The starting design is a 125-residue nanobody (VHH) against Leucine Rich repeats (2 copies), a protein from a Planctomycetaceae bacterium; the target sequence may cover just one domain.

Target: MTAVLLKGSRVGDETVATLHETPNIEALDLSDTLVTDESLQIIGGMAQLRILFLDRSNVSGVDLSDLGKLTRLQYLGVTVLGLTEDARAELQRQLPEVSISDD

Starting design: QVQLQESGGGLVQAGGSLRLSCAASGRLSKHYQVGWFRQAPGKEREFVAAINANVDFPKYVDSVKGRFTISRDNSKNTVYLEMNSLKPEDTAVYYCGAGKKFTLDFDSEEVYDYWGQGTQVTVSS

Folding the sequences together gives this model.
């Protein structure tokens, strides 16, 4: 399993942009980072991703539709993002099997 | 308030098998994580295996890969550790821990909020 663990670092979208060179990432932990919505398109292209943490990052919880392409995703951590009911419902419809943790 | 109870330990000869159970009373969180740890006499408690409620991503310490299998039965609120090809080095008290959130730091005791009292596994030569 290929995992990129950046939790709690001061990394931002610039670092995420470098990750598209590594297309086999299965787990990505961006909790407590400076990552924003600008990274969602890149993350959405990581087709092997099964586990994604965005907890307490600068990603907004308003539109996560780019993540709908992650057909292998099993877990999404989105604590303290301000996830809206609409954004949650839309993502859950796109990915019926994903476990979305926003508590 | 969650209470964990391990069972299934015992004395077994090398090469034998045991199945440990970790039964939870009370409500585990929706995204719980359960980990098995073990502590042999004179050693620090070490990580053995972990499983999440919803993610099919079991993790194992290298020394047990291919011999141990962690699984869950959510209808029984129970996590199992199937231990095959047991060795004397597997002799330890086995503890299950439960955490409220899934984390990739699964081998750290700090991420588990609730613990059982342990079950003894003794593997004779």
């Amino acid at each position: 399993m290929t995992a990129v663990l950046l939790k709690g670092s001061r990394v931002g979208d610039e670092t995420v942009a470098t990750l598209h060179e590594t297309p086999n990432i299965e787990a990505l932990d961006l909790s407590d980072t400076l990552v924003t919505d600008e990274s969602l398109q890149i993350i959405g292209g990581m087709a092997q991703l099964r586990i994604l943490f965005l907890d307490r990052s600068n990603v907004s919880g308003v539109d996560l539709s780019d993540l709908g392409k992650l057909t292998r995703l099993q877990y999404l951590g989105v604590t303290v993002l301000g996830l809206t009911e609409d954004a949650r419902a839309e993502l859950q419809r796109q990915l019926p099997e994903v476990s979305i943790s926003d508590d | 308030q969650v209470q964990l109870q391990e069972s299934g330990g015992g004395l077994v000869q090398a090469g034998g098998s045991l199945r440990l159970s970790c039964a939870a009373s009370g409500r585990l969180s929706k995204h719980y994580q359960v980990g098995w740890f073990r502590q042999a006499p004179g050693k620090e408690r070490e990580f053995v295996a972990a499983i999440n409620a919803n993610v099919d991503f079991p993790k194992y310490v290298d020394s047990v890969k291919g011999r141990f299998t962690i699984s869950r039965d959510n209808s029984k609120n129970t996590v199992y550790l199937e231990m095959n090809s047991l060795k004397p080095e597997d002799t330890a008290v086995y503890y299950c821990g439960a955490g409220k959130k899934f984390t990739l730091d699964f081998d750290s005791e700090e991420v588990y909020d609730y613990w059982g009292q342990g079950t003894q596994v003794t593997v004779s030569s």

All structures and outcomes here come from computation, and none from experiment. Numbering is sequential along each chain and follows no antibody scheme.

In the binder's CDR3, Phe102 rests on target Ile51, Phe53 and Tyr75, and Leu104 on target Leu5 and Phe53, all strand residues. In CDR2, Asn54, Val55 and Phe57 lie against the target, and Asp56 makes a backbone hydrogen bond to target Arg50. In CDR1, His31 meets target Tyr75, Ser99 and Ser101. Binder Lys30 and Lys101 sit near like charges, target Arg88 and Arg56 respectively. This design is the current lead, and all edits are to the binder.

Step 1 is p.Leu104Tyr, at the CDR3 leucine touching target Leu5 and Phe53. Predicted affinity for the variant goes down. No reliable pose emerges, so it is only an inference that the hydroxyl suits this nonpolar patch poorly.

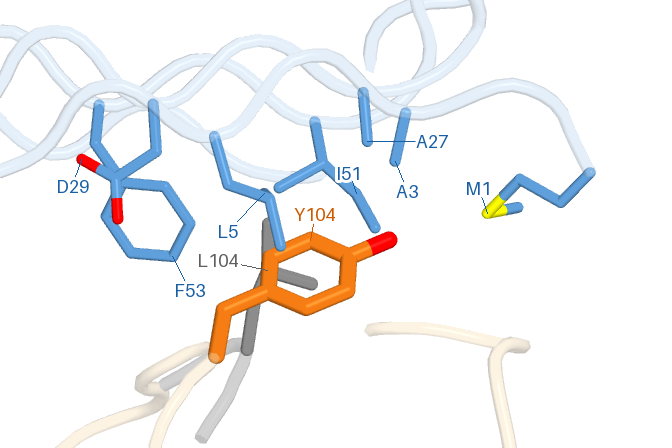
Close-up of p.Leu104Tyr, with the old side chain gray, the new one orange and target residues, including Leu5, Ile51 and Phe53, blue. Throughout, dashed lines are the polar contacts of just the one model drawn; the text follows the consensus of the predictions, so the two can differ.

Step 2, p.Leu104Trp, replaces the same leucine on target Leu5 and Phe53. If the binder undergoes this edit, its complex is expected to form about as readily. The indole additionally reaches target Ala27 and Ile51, but binder Val55 loses target Gln74 and binder Phe57 loses target Ile51. Gains and losses may cancel, and the edit is not kept.

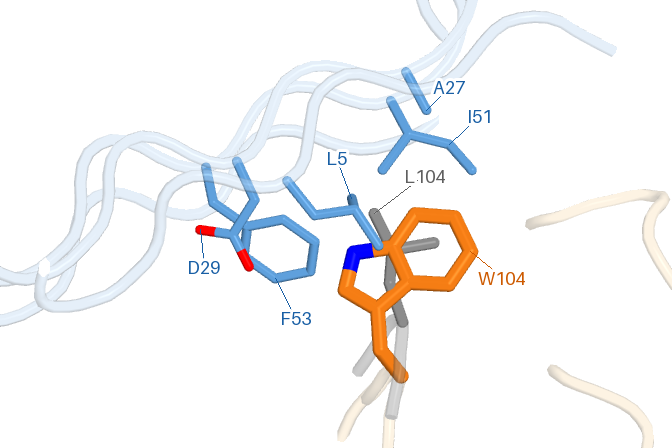
The p.Leu104Trp edit among target Leu5, Ala27, Ile51 and Phe53.

Step 3 pairs p.Val55Asn with p.Thr103Ile. Val55 lies against target Ile51, Gln74 and Tyr75, while Thr103 in CDR3 only grazes target Phe53. When both enter the current lead, predicted binding is greatly weakened. The variant cannot be placed with confidence. A polar amide may be costly on the valine's largely nonpolar seat, but either edit could be responsible.

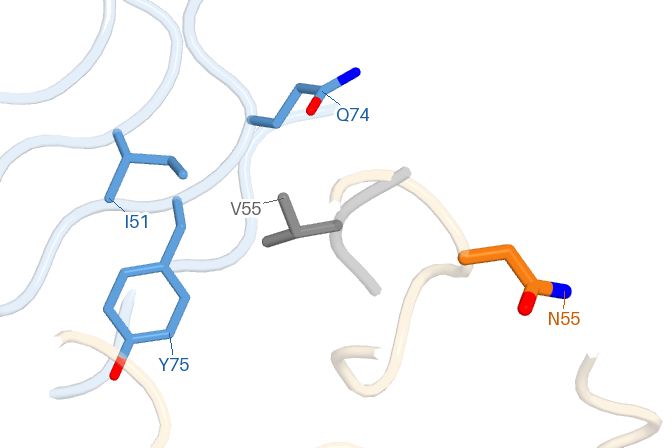
The p.Val55Asn edit, laid onto the earlier pose, with target Ile51, Gln74 and Tyr75.

Step 4, p.Lys30Trp, removes the CDR1 positive charge near target Arg88. Predicted affinity for this variant falls, and its pose is uncertain. Relieving a repulsion would ordinarily help, so the contacts do not explain the result.

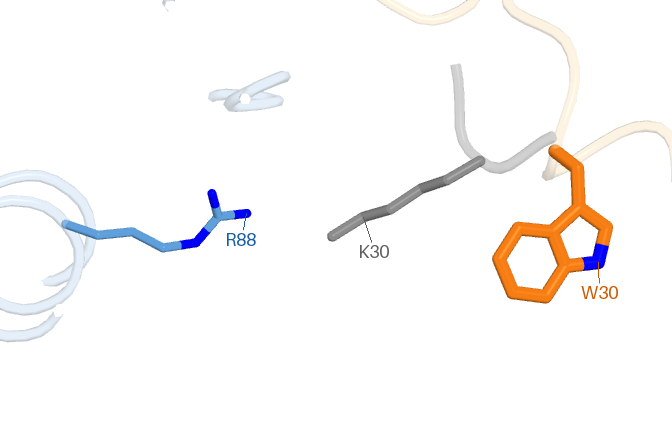
The p.Lys30Trp edit beside target Arg88, overlaid on the earlier pose.

Step 5 combines p.Phe57Arg and p.Phe102Leu. Phe57 touches target Met1, Arg50 and Ile51, and Phe102 covers target Ile51, Phe53 and Tyr75. With these edits, the complex is predicted to form far less readily. There is no dependable pose. Losing both rings while bringing a positive charge near target Arg50 is a plausible cause.

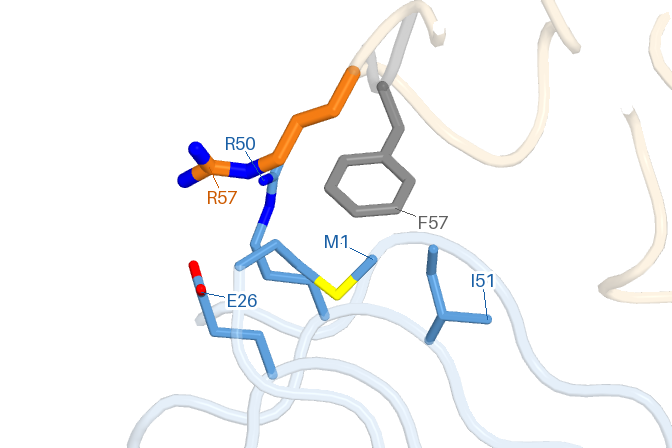
The p.Phe57Arg edit, set on the earlier pose, with target Met1, Glu26, Arg50 and Ile51.

Step 6 replaces the same rings, both touching target Ile51, through p.Phe57Val and p.Phe102Leu. When these are introduced into the current lead, modelled binding is weakened, again without a settled pose. The loss is milder than in step 5, which differs only at position 57, suggesting that a small nonpolar group is less disruptive there than a cation.

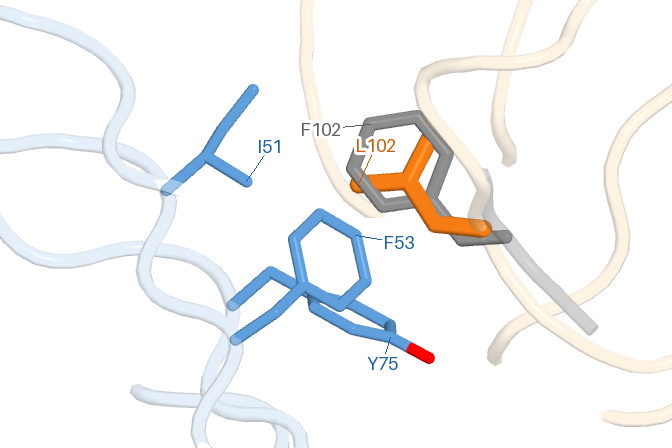
The p.Phe102Leu edit against target Ile51, Phe53 and Tyr75.

Step 7 is p.Asp105Glu, at a CDR3 aspartate that scarcely reaches target Lys7. Predicted affinity for the variant goes up. Glu105 forms a salt bridge with that loop lysine, probably because the extra methylene carries the same negative charge into range. This variant becomes the current lead.

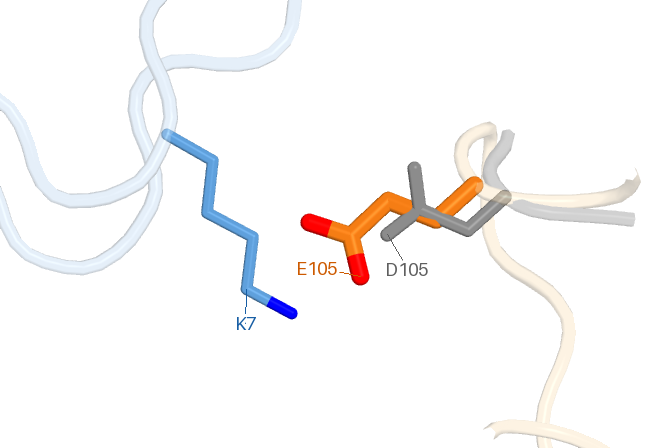
The p.Asp105Glu edit beside target Lys7.

Step 8 joins p.Asp56Trp and p.Thr103Tyr. Asp56 has the backbone hydrogen bond to target Arg50, and Thr103 brushes target Phe53. If the binder takes both edits, its complex is expected to form much less readily. No trustworthy pose results. The large aromatics may crowd the interface or reshape the loops, and their effects cannot be separated.

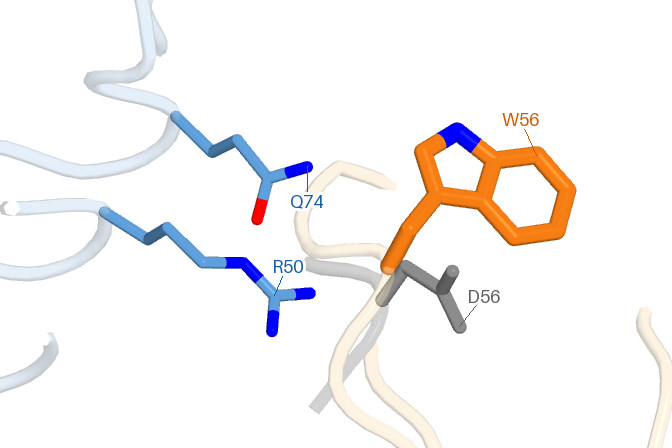
The p.Asp56Trp edit with target Arg50 and Gln74.

Step 9, p.Thr103Leu, changes only the threonine that skims target Phe53. When it enters the current lead, predicted binding is weakened. Leucine makes equally marginal contact, and binder Glu105 now lies near the like charge of target Asp29. The edit may shift CDR3 unfavorably while adding no useful packing.

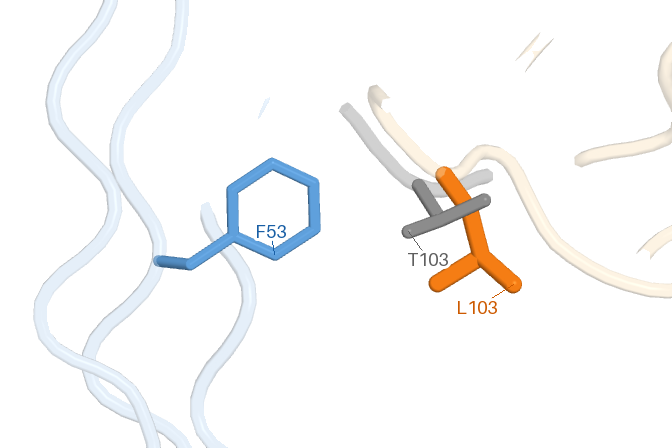
The p.Thr103Leu edit next to target Phe53.

Step 10 repeats p.Leu104Trp, now alongside Glu105, with the leucine resting on target Leu5, Ile51 and Phe53. Predicted affinity for the variant drops. Tryptophan adds contact with target Ala27 and a hydrogen bond to target Asp29, and binder His31 gains a hydrogen bond to the backbone of target Ile100. However, the salt bridge from Glu105 to target Lys7 disappears. That loss may outweigh the gains, which would explain why the edit is neutral in step 2, where there is no bridge to lose.

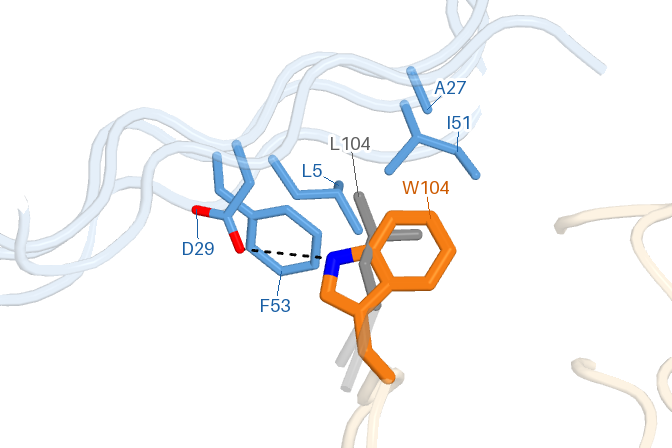
The p.Leu104Trp edit with target Leu5, Ala27, Asp29, Ile51 and Phe53.

Step 11, p.Phe57Tyr, adds a hydroxyl to the ring that now touches target Met1 and Ile51. With this edit, the complex is predicted to form about as readily. Tyrosine keeps both partners, suggesting that the ring does the work and the hydroxyl adds little. The current lead retains phenylalanine.

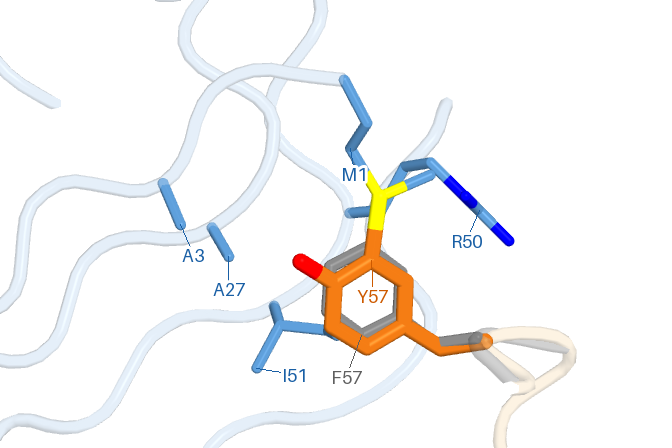
The p.Phe57Tyr edit near target Met1, Arg50 and Ile51.

Step 12 returns to p.Leu104Tyr, at the leucine on target Leu5, Ile51 and Phe53. When it is introduced into the current lead, computed binding is sharply weakened, and the pose is unresolved. Since the larger tryptophan can be accommodated, tyrosine's shape or hydroxyl is a likelier problem than size alone.

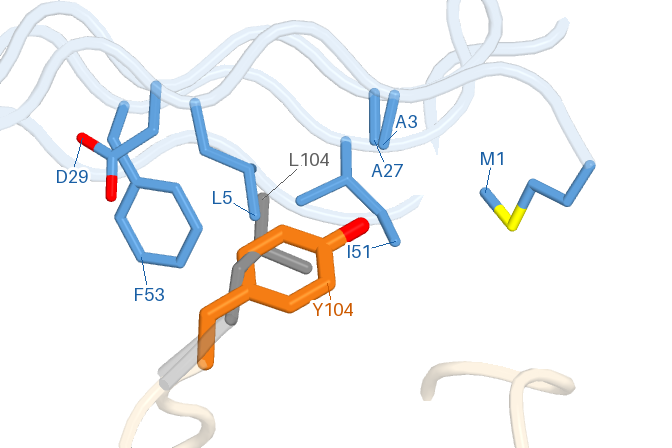
The p.Leu104Tyr edit among target Leu5, Asp29, Ile51 and Phe53.

Step 13 couples p.Phe57Lys with p.Thr103Ile, replacing the ring on target Met1 and Ile51 and the threonine at the edge of target Phe53. Predicted affinity for the variant falls steeply, with no reliable pose. A cation near target Arg50 may again be unfavorable, though p.Thr103Ile, also present in step 3, could contribute.

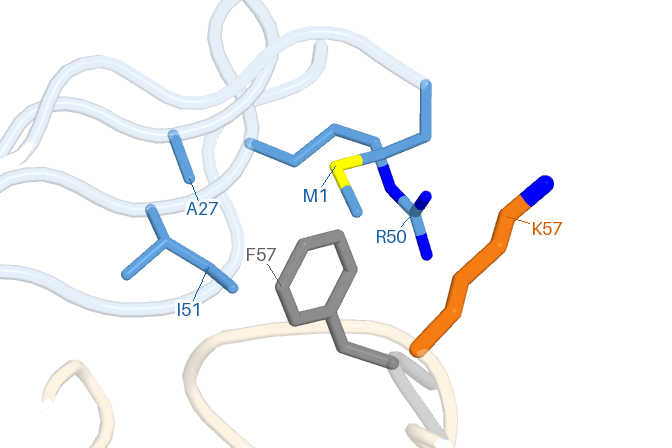
The p.Phe57Lys edit, laid onto the earlier pose, near target Met1, Arg50 and Ile51.

Step 14 makes p.Thr103His and p.Leu104Lys. The threonine hardly meets target Phe53, whereas the leucine sits on target Leu5, Ile51 and Phe53. If the binder undergoes both, its complex is expected to form far less readily. Its placement is uncertain. Burying a charge among nonpolar side chains is probably costly, but the histidine's share is unknown.

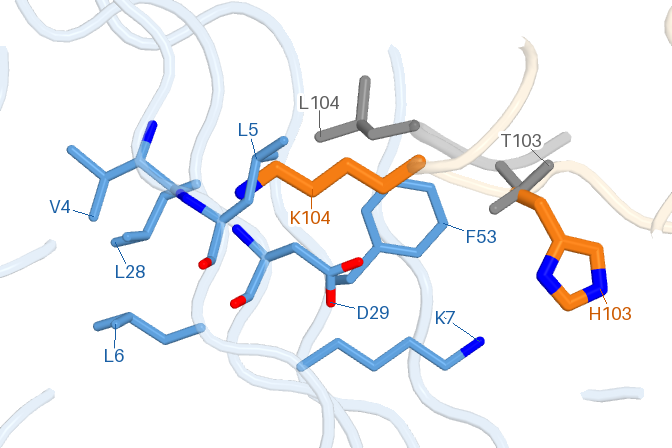
The p.Thr103His and p.Leu104Lys edits, overlaid on the earlier pose, with target Leu5, Lys7, Asp29 and Phe53.

Step 15 is p.Asp56Leu, at the residue with a backbone hydrogen bond to target Arg50. When it enters the current lead, predicted binding is greatly weakened, and no convincing pose remains. A backbone bond need not depend on the side chain, so aspartate may matter by shaping CDR2 or by complementing the arginine's charge. Either reading also fits the tryptophan in step 8.

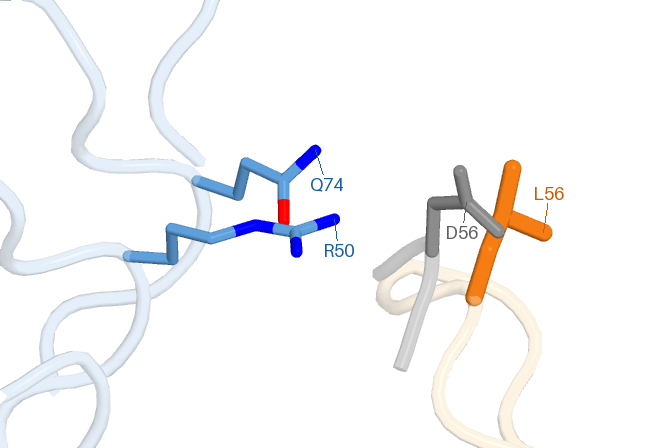
The p.Asp56Leu edit beside target Arg50 and Gln74.

Step 16 makes p.Phe102Leu alone, at the ring spanning target Ile51, Phe53 and Tyr75. Predicted affinity for the variant goes down. Leucine touches the same residues, but presumably offers less surface and lacks the aromatic interactions. This edit may therefore account for part of the losses in steps 5 and 6.

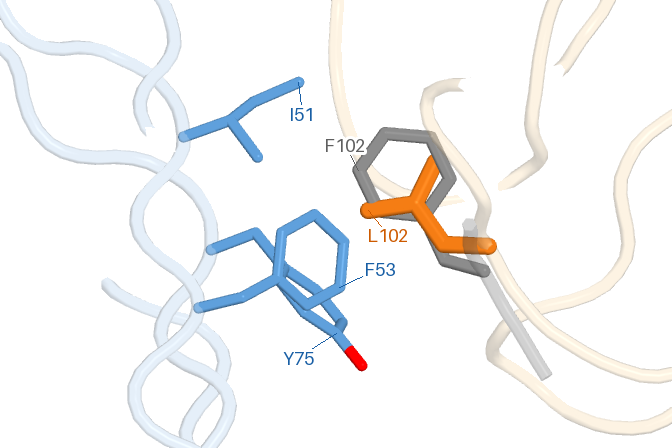
The p.Phe102Leu edit with target Ile51, Phe53 and Tyr75.

Step 17 brings p.Val55Ile and p.Pro58Thr into CDR2. Val55 meets target Ile51, Gln74 and Tyr75, and Pro58 has no consistent target partner. With both edits, the complex is predicted to form more readily. Ile55 rests on target Tyr75, and Thr58 still has no lasting contact. Binder Asp56 gains a backbone hydrogen bond to target Gln74, while binder His31 loses target Ser101. A larger nonpolar side chain, release of the proline's constraint, or both may let the loop settle better. The pair is carried forward in the current lead.

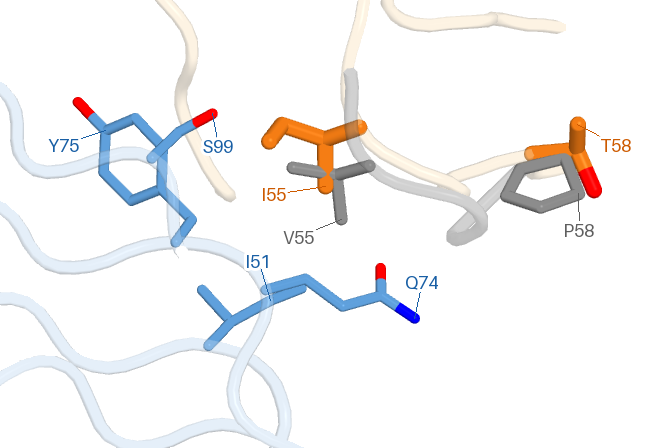
The p.Val55Ile and p.Pro58Thr edits with target Ile51, Gln74, Tyr75 and Ser99.

Step 18, p.His31Asn, replaces the CDR1 histidine now lying against target Tyr75. When it is introduced into the current lead, predicted binding is improved. Asn31 forms a hydrogen bond to target Ser99, although binder Phe57 loses target Ile51. The compact amide probably matches the serine hydroxyl better than the imidazole does, and the edit is kept.

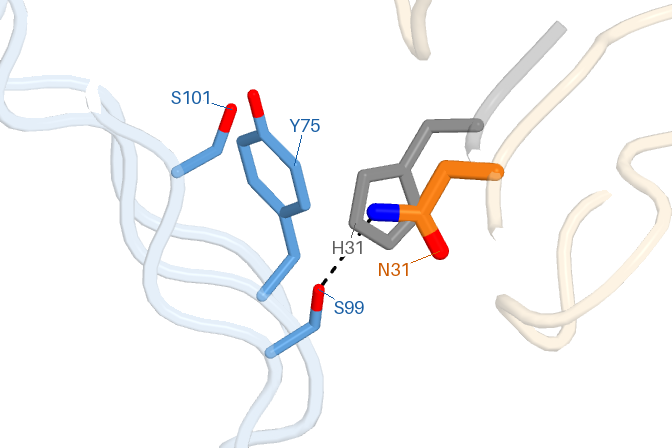
The p.His31Asn edit near target Tyr75, Ser99 and Ser101.

The best design overall carries p.His31Asn, p.Val55Ile, p.Pro58Thr and p.Asp105Glu. Its predicted binding is far better than that of the starting design, and its interface is modelled with confidence.

Final design: QVQLQESGGGLVQAGGSLRLSCAASGRLSKNYQVGWFRQAPGKEREFVAAINANIDFTKYVDSVKGRFTISRDNSKNTVYLEMNSLKPEDTAVYYCGAGKKFTLEFDSEEVYDYWGQGTQVTVSS

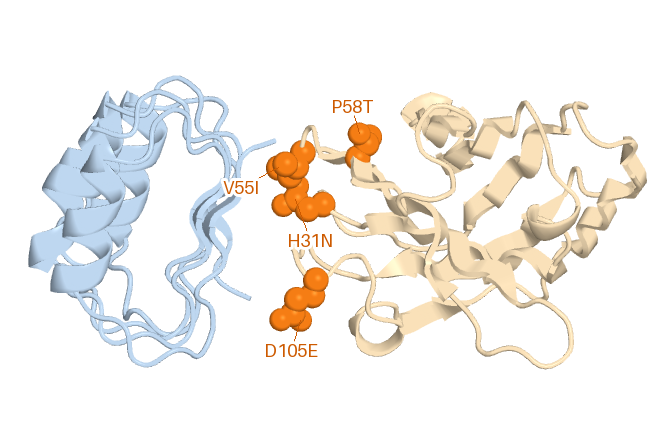
The whole final complex, with the target pale blue, the binder pale orange and the side chains that differ from the start as orange spheres.

Against this target, the predictions favor nonpolar cover for the strand surface formed by target Leu5, Ile51, Phe53 and Tyr75. That means an aromatic phenylalanine at binder position 102, leucine at 104 and a branched nonpolar residue at 55. Isoleucine at 55, tried only together with Thr58, touches target Ile51, Gln74 and Tyr75 in the final model. At binder position 57, either phenylalanine or tyrosine supplies a ring against target Met1.

Around that core, the predictions favor polar groups with suitable reach: binder Glu105 for target Lys7, binder Asn31 for target Ser99, and binder Asp56 with its backbone hydrogen bonds to target Arg50 and Gln74. They disfavor leucine at binder positions 56, 102 or 103, tryptophan at 30, tyrosine at 104, and tryptophan at 104 once the salt bridge is present. Positive charge at 57 or 104, asparagine at 55 and other bulky replacements for Thr103 also look worth avoiding, though that evidence comes only from paired edits.